The target is alkylmercury lyase from Actinomycetes.

Target sequence: MRITVLAVPDCPNAPMAEERIARALDGQSADVERVEVSDQERAARLGMTGSPTVLIDGTDPFAVPGAPASVSCRLYCGPDGRADGAPSVADLRRALDAVGRSGR

Starting binder: NKKKEEQFEMTATYQDDKNALYFKMTVRKLVVTDKKTGKIYEAENTEKEIKKFAKELSKEFGGNKKIEDLVLSMYEQFKKQYKWVLKKLQ

Backbone model:
């Protein structure tokens, strides 16, 4: 399993996303990397729809169809309806579990 | 330079079984697109107008408190992160 955090340089929310990914993994083995993206063309090529974007095996589990590629600030709606700078641990666990279930 | 702070924008999505909403907040305004109907809702990006809009948008979606809370918290995140952008331009 490969997890990629796409982020603009010095994104204050990228470290938070990485910390929450580690907690959601809960000791499971995964390759976690950060990829720095600072221009619109690379954002489009890599599938960054705002910073940070989390890819699990190349797929954004939080994608909304039709969202444009972007170097803008991306917020996530938490389970309580509040905007947050990264996906919640609970939502990351659900996304990781969904990948593990299809494990094919 | 000053163009970067004017181009600062934040995006968010809200999705449940019935709704899919796309939010885009810039210095000037919040624009919400209902992805199912294409309908667009707008408000100026000021504290007074955002608070009014949060309640009005919630009413459009059956009194959905999560939508109201998302709008309000998105405004708070905007204020926090816009300060960060201004600091980097110094």
């Amino acid at each position: 399993m490969r997890i990629t955090v796409l982020a603009v340089p010095d994104c204050p929310n990228a470290p938070m996303a990485e910390e929450r990914i580690a907690r959601a993994l809960d000791g499971q083995s995964a390759d976690v990397e950060r990829v720095e993206v600072s221009d619109q063309e690379r954002a489009a090529r890599l599938g960054m729809t705002g910073s940070p974007t989390v890819l699990i095996d190349g797929t954004d589990p939080f994608a909304v169809p039709g969202a444009p590629a972007s170097v803008s600030c991306r917020l996530y709606c938490g389970p309580d309806g509040r905007a947050d700078g990264a996906p919640s641990v609970a939502d990351l666990r659900r996304a990781l579990d969904a990948v593990g279930r299809s494990g094919r | 330079n000053k163009k970067k702070e004017e181009q600062f924008e934040m995006t968010a999505t809200y999705q449940d079984d019935k709704n899919a909403l796309y939010f885009k907040m810039t210095v000037r305004k919040l624009v919400v697109t209902d992805k199912k109907t294409g309908k667009i809702y707008e408000a100026e990006n000021t504290e007074k107008e955002i608070k009014k809009f949060a309640k009005e948008l919630s009413k459009e979606f059956g009194g959905n408190k999560k939508i109201e809370d998302l709008v309000l918290s998105m405004y708070e995140q905007f204020k926090k992160q816009y300060k960060w952008v201004l600091k980097k331009l110094q």

Every structure and every verdict on binding here comes from a computed prediction, not a measurement.

Is a binder with T11V and K66E predicted to bind the target worse? No, about equally. In the binder's first strand, V11 keeps the backbone hydrogen bonds to target C73 and L75 and adds packing against S72 and R74. In its third helix, E66 gives up lysine's hydrogen bond to the target's P79 backbone and most of its contact with G81. A gain may be offsetting a loss. The starting binder remains the best design so far.

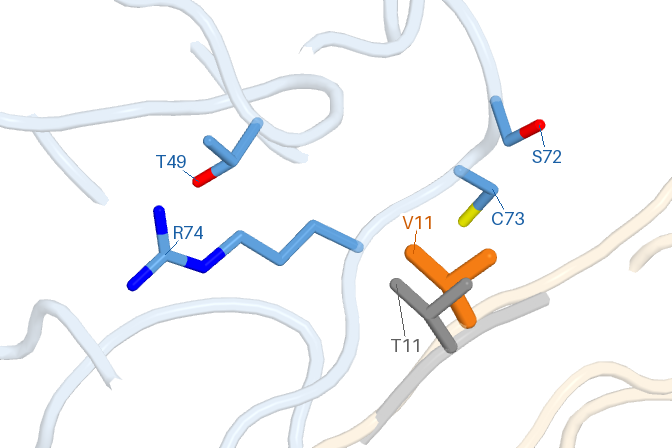
T11V beside target T49, S72, C73 and R74, with the old side chain gray, the new one orange and the target's residues blue. Only one of the repeated predictions is pictured each time, with dashes for its possible hydrogen bonds; the description keeps to bonds found in a majority of the models.

Does the model have the binder binding better with D69N? Yes, better. Aspartate, in the third helix, only grazes target D80 and G81, whereas asparagine hydrogen-bonds to the D80 backbone and rests against G81. The amide can donate a hydrogen bond and removes a negative charge near an acidic target residue, and both may help. D69N is carried forward.

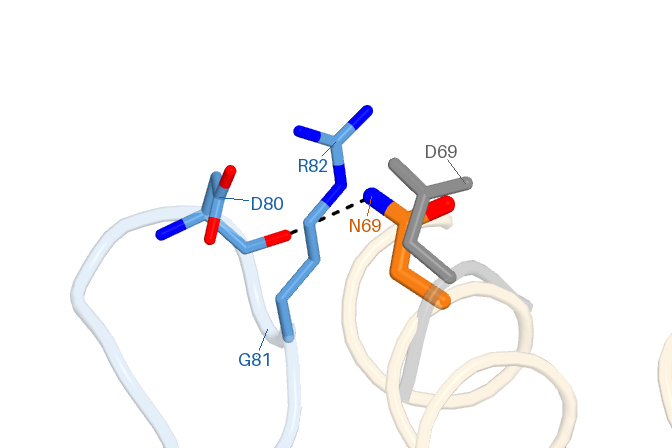
D69N beside target D80, G81 and R82.

After K66I, how well is this binder expected to bind? Probably about as well as before. Isoleucine trades lysine's contacts with target P79 and G81 for packing against D80. Elsewhere, binder Q77 gains a hydrogen bond to the target's A83 backbone, while binder Y14 loses contact with target C77. The changes seem to balance, and K66 stays.

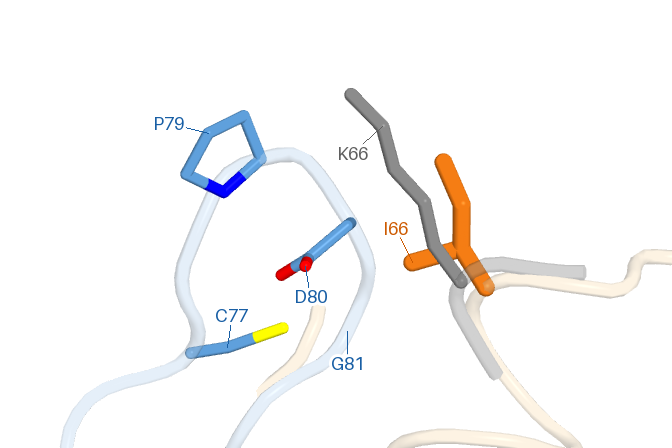
K66I beside target C77, P79, D80 and G81.

If the binder carried M74Y, would its predicted binding get stronger? No, it would weaken instead. Both side chains reach from the third helix to target L75, and binder E9 even gains a hydrogen bond to target S72, so the contacts do not explain the drop. Perhaps a rigid ring fits less comfortably than flexible methionine, which is retained.

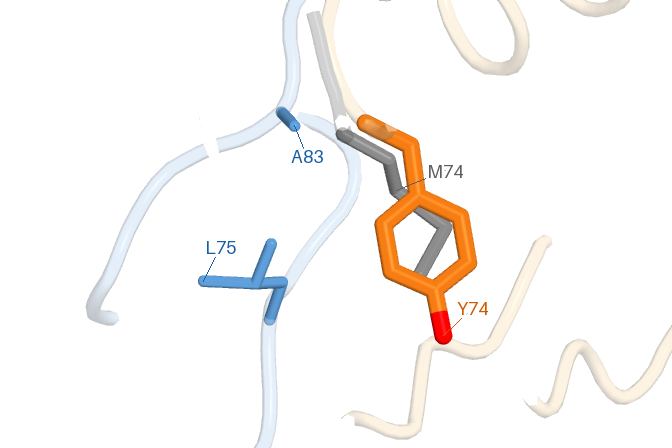
M74Y beside target L75 and A83.

What does K35L do to the modelled interaction? It tightens it greatly. This binder loop residue lies against target G66 both before and after the mutation. The surrounding target stretch, V64 to A67, has no polar side chains, so it plausibly suits leucine better than charged lysine. K35L joins D69N in the best design so far.

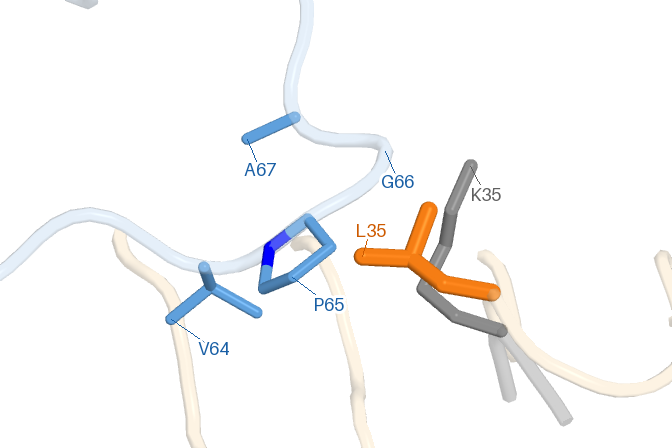
K35L beside target V64, P65, G66 and A67.

Is the T13I variant expected to bind worse? Yes, far worse. Isoleucine in the first strand touches target V64 just as threonine does, but binder Y22, in the second strand, loses its packing against target A67. The larger side chain may disturb how this target loop settles on the binder. T13 stays.

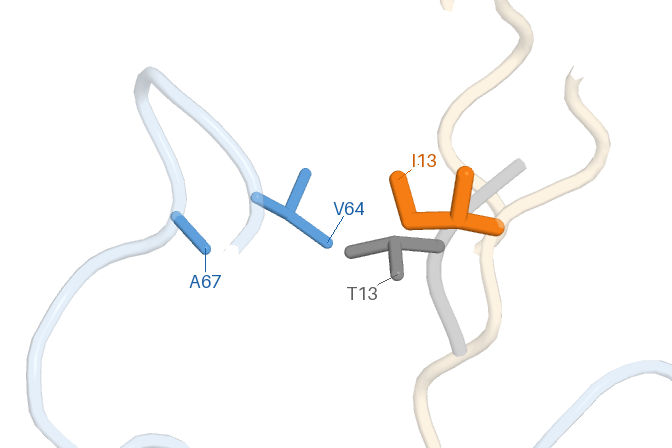
T13I beside target V64 and A67.

Is predicted binding better with R28K? No, about the same. Neither side chain at this binder loop position makes lasting contact with the target, and the positive charge is conserved. The mutation is not kept.

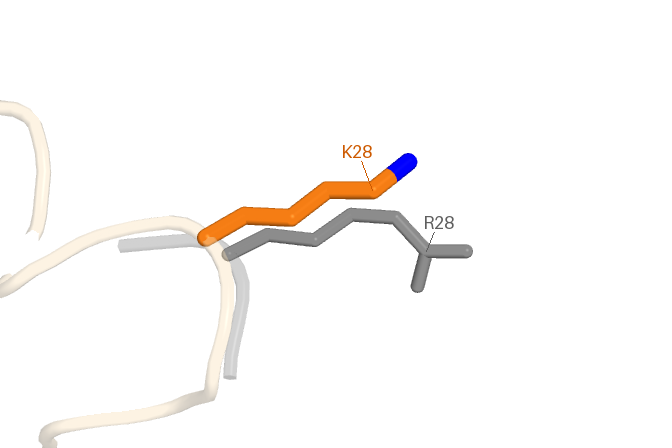
R28K, with no target residue near enough to be drawn.

After W84V, how well does the binder hold on in the model? Probably about as well as before. Tryptophan in the third helix lies against target D10 and P12, while the much smaller valine has no consistent partner. Binder M74 also loses its packing against target L75. These contacts appear dispensable in this variant, but nothing is gained, so W84 remains.

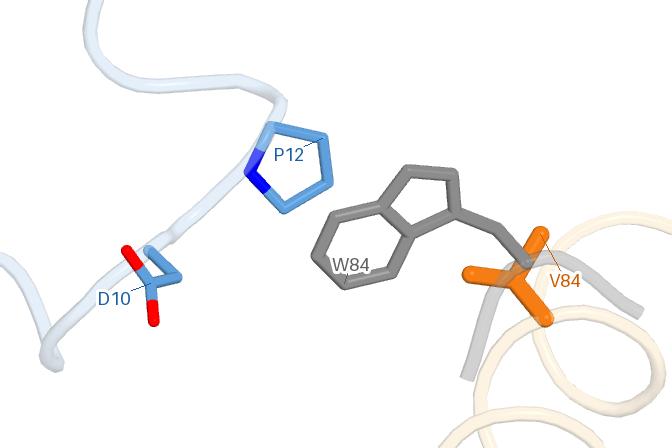
W84V beside target D10 and P12.

If the binder carried E9Y and L35Y, would its computed binding get stronger? No, it would weaken sharply. In a binder loop, Y9 still touches target S72 and finds a hydrogen bond to S70, but loses the one to S72 and the backbone pairing with C73. Binder Y35 shifts from target G66 to V64, with which binder Q15 loses contact. Either mutation could be responsible, and both are dropped.

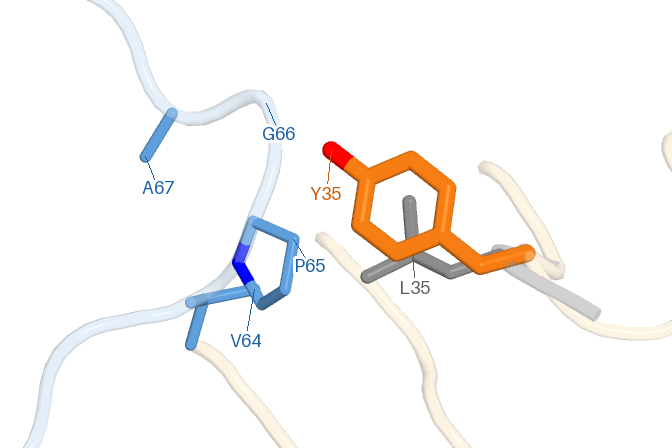
L35Y beside target V64, P65, G66 and A67, with the old binder laid onto the new pose.

What do M10V and L35R together do to the predicted interaction? They loosen it greatly. In the first strand, V10 keeps methionine's partners, target C73 and L75. Binder R35 replaces leucine's packing with hydrogen bonds to the target backbone at P65 and G66. Binder Q81 gains contact with target C73, while binder Y22 loses target A67. Returning a charge to the nonpolar loop may cost more than the new bonds repay, though the smaller V10 could also contribute. Neither is kept.

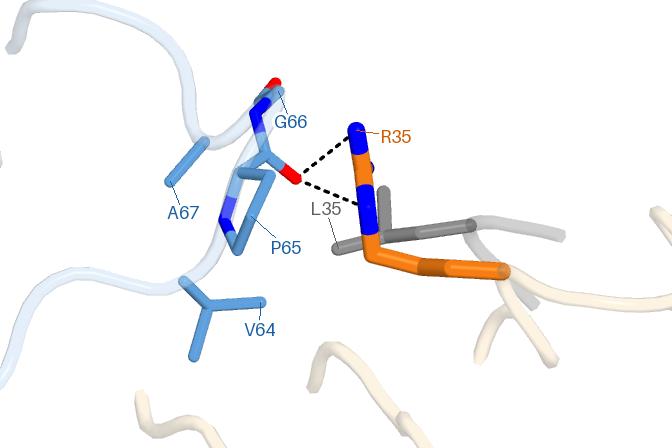
L35R beside target V64, P65, G66 and A67.

Is a variant with E9L and K66S predicted to bind worse? Yes, worse. Binder L9 preserves the backbone pairing with target C73 but loses both the hydrogen bond and the packing with S72. Binder S66 no longer bonds to target P79 and only brushes D80 and G81. The lost polar contacts are a plausible cause, but this round cannot divide the blame. Both mutations are set aside.

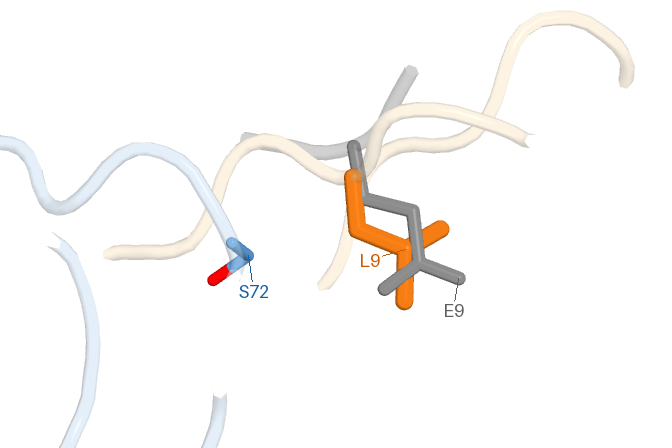
E9L beside target S72.

Does the binder bind better in the model with T13K and L35Y? No, far worse. Binder K13 stays against target V64 and adds hydrogen bonds to the backbone of F62 and A63. Binder Y35 again moves onto target V64, and binder Q15 again loses that contact. The repeat casts suspicion on tyrosine, although it has not been tested alone. The best design so far is unchanged.

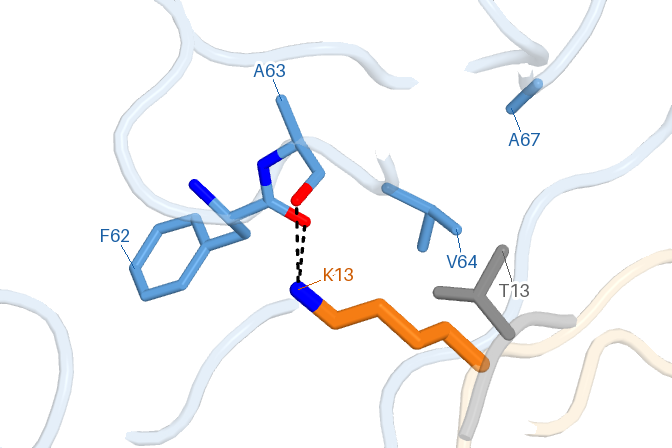
T13K beside target F62, A63, V64 and A67.

After L35H, how well is the binder expected to bind? Probably much less well than before. Histidine only skims target P65 and G66, and binder L70 loses its packing against target C77. A polar ring seems a poor substitute for leucine on this surface, so L35 stays.

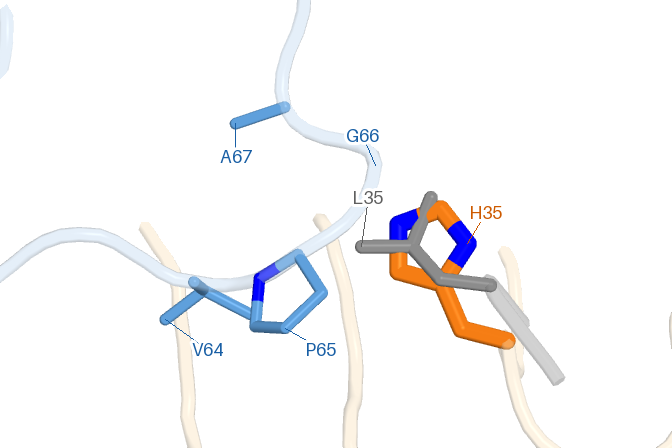
L35H beside target V64, P65, G66 and A67.

Would L35E make the predicted binding stronger? No, it would weaken it greatly. Glutamate still lies against target G66, so the contacts alone offer no explanation. Since lysine also ranks far below leucine here, the likely problem is placing a charge of either sign against a nonpolar patch. Leucine is retained.

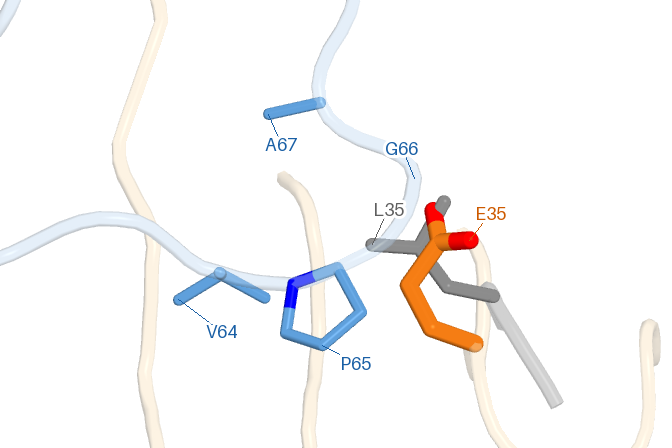
L35E beside target V64, P65, G66 and A67.

What do T11V and Q81M do to the computed interaction? They tighten it. Binder V11 again adds packing against target S72 and R74 while keeping its backbone bonds to C73 and L75. In the third helix, Q81 hardly reaches target N13 and C73, whereas methionine settles against target P12. Added nonpolar contact may help at either site, but neither mutation is tested alone. Both are carried forward.

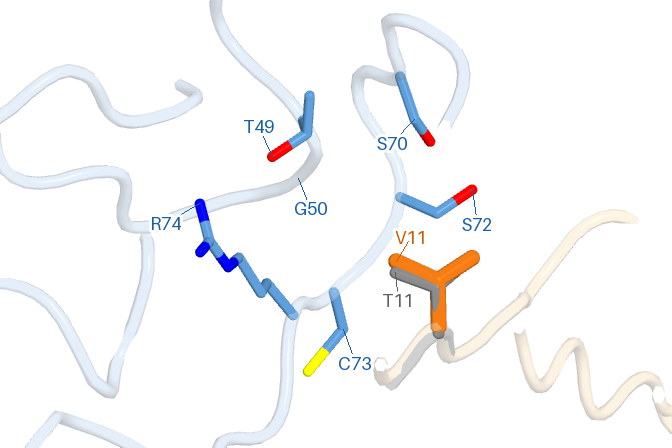
T11V beside target T49, G50, S70, S72, C73 and R74.

Is the W84L variant going to bind worse in the model? No, about equally. Leucine gives up tryptophan's contact with target P12 and finds no steady replacement. As with valine, this suggests that binder position 84 contributes little. W84 stays.

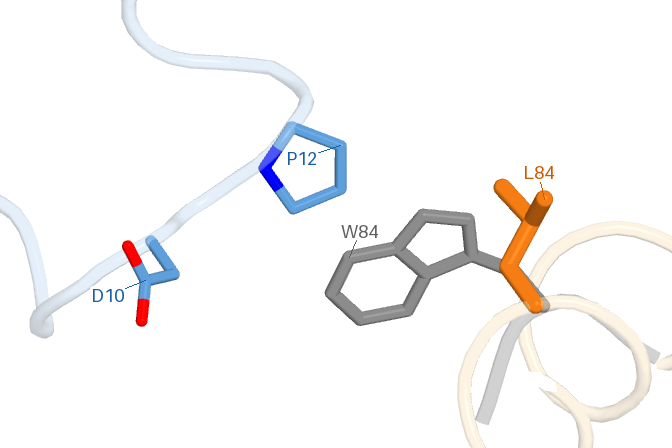
W84L beside target D10 and P12.

The best design overall carries T11V, K35L, D69N and Q81M. It is predicted to bind far better than the starting binder, and its interface is modelled with confidence.

Final binder: NKKKEEQFEMVATYQDDKNALYFKMTVRKLVVTDLKTGKIYEAENTEKEIKKFAKELSKEFGGNKKIENLVLSMYEQFKKMYKWVLKKLQ

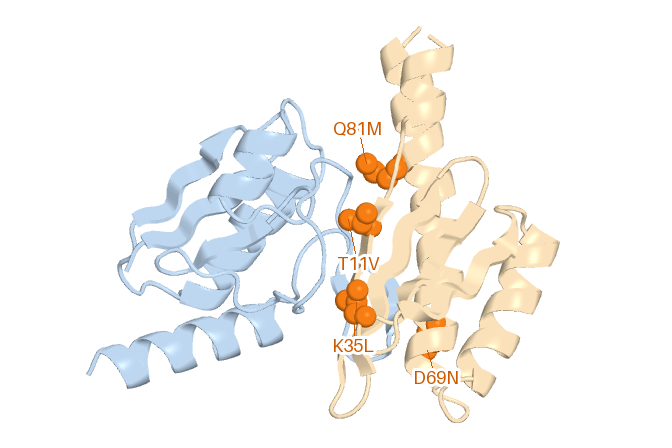
The whole final complex, with the target pale blue, the binder pale orange and the side chains that differ from the start shown as orange spheres.

The predictions favor a binder that pairs its backbone at positions 9 and 11 with target C73 and L75, and surrounds L75 with its own M10, A12, M74 and Q77. The clearest side-chain preference is at binder position 35, where nonpolar leucine against target G66 far outranks lysine, glutamate and histidine. Arginine and tyrosine there also fare badly, though only tested alongside other mutations. Along the same target loop, the predictions favor small threonine at binder position 13, with binder Q15 and Y22 keeping their contacts.

In the binder's third helix, they favor neutral asparagine at 69, bonded to the target's D80 backbone, while binder L70 and S73 hold target G81 to A83. Nonpolar V11 and M81 are favored as a pair. Binder positions 28, 66 and 84 tolerate the single mutations tried. The changes to avoid are a charge or ring at 35, a larger residue at 13, tyrosine at 74 and, less certainly, replacing E9 and losing its hydrogen bond to target S72.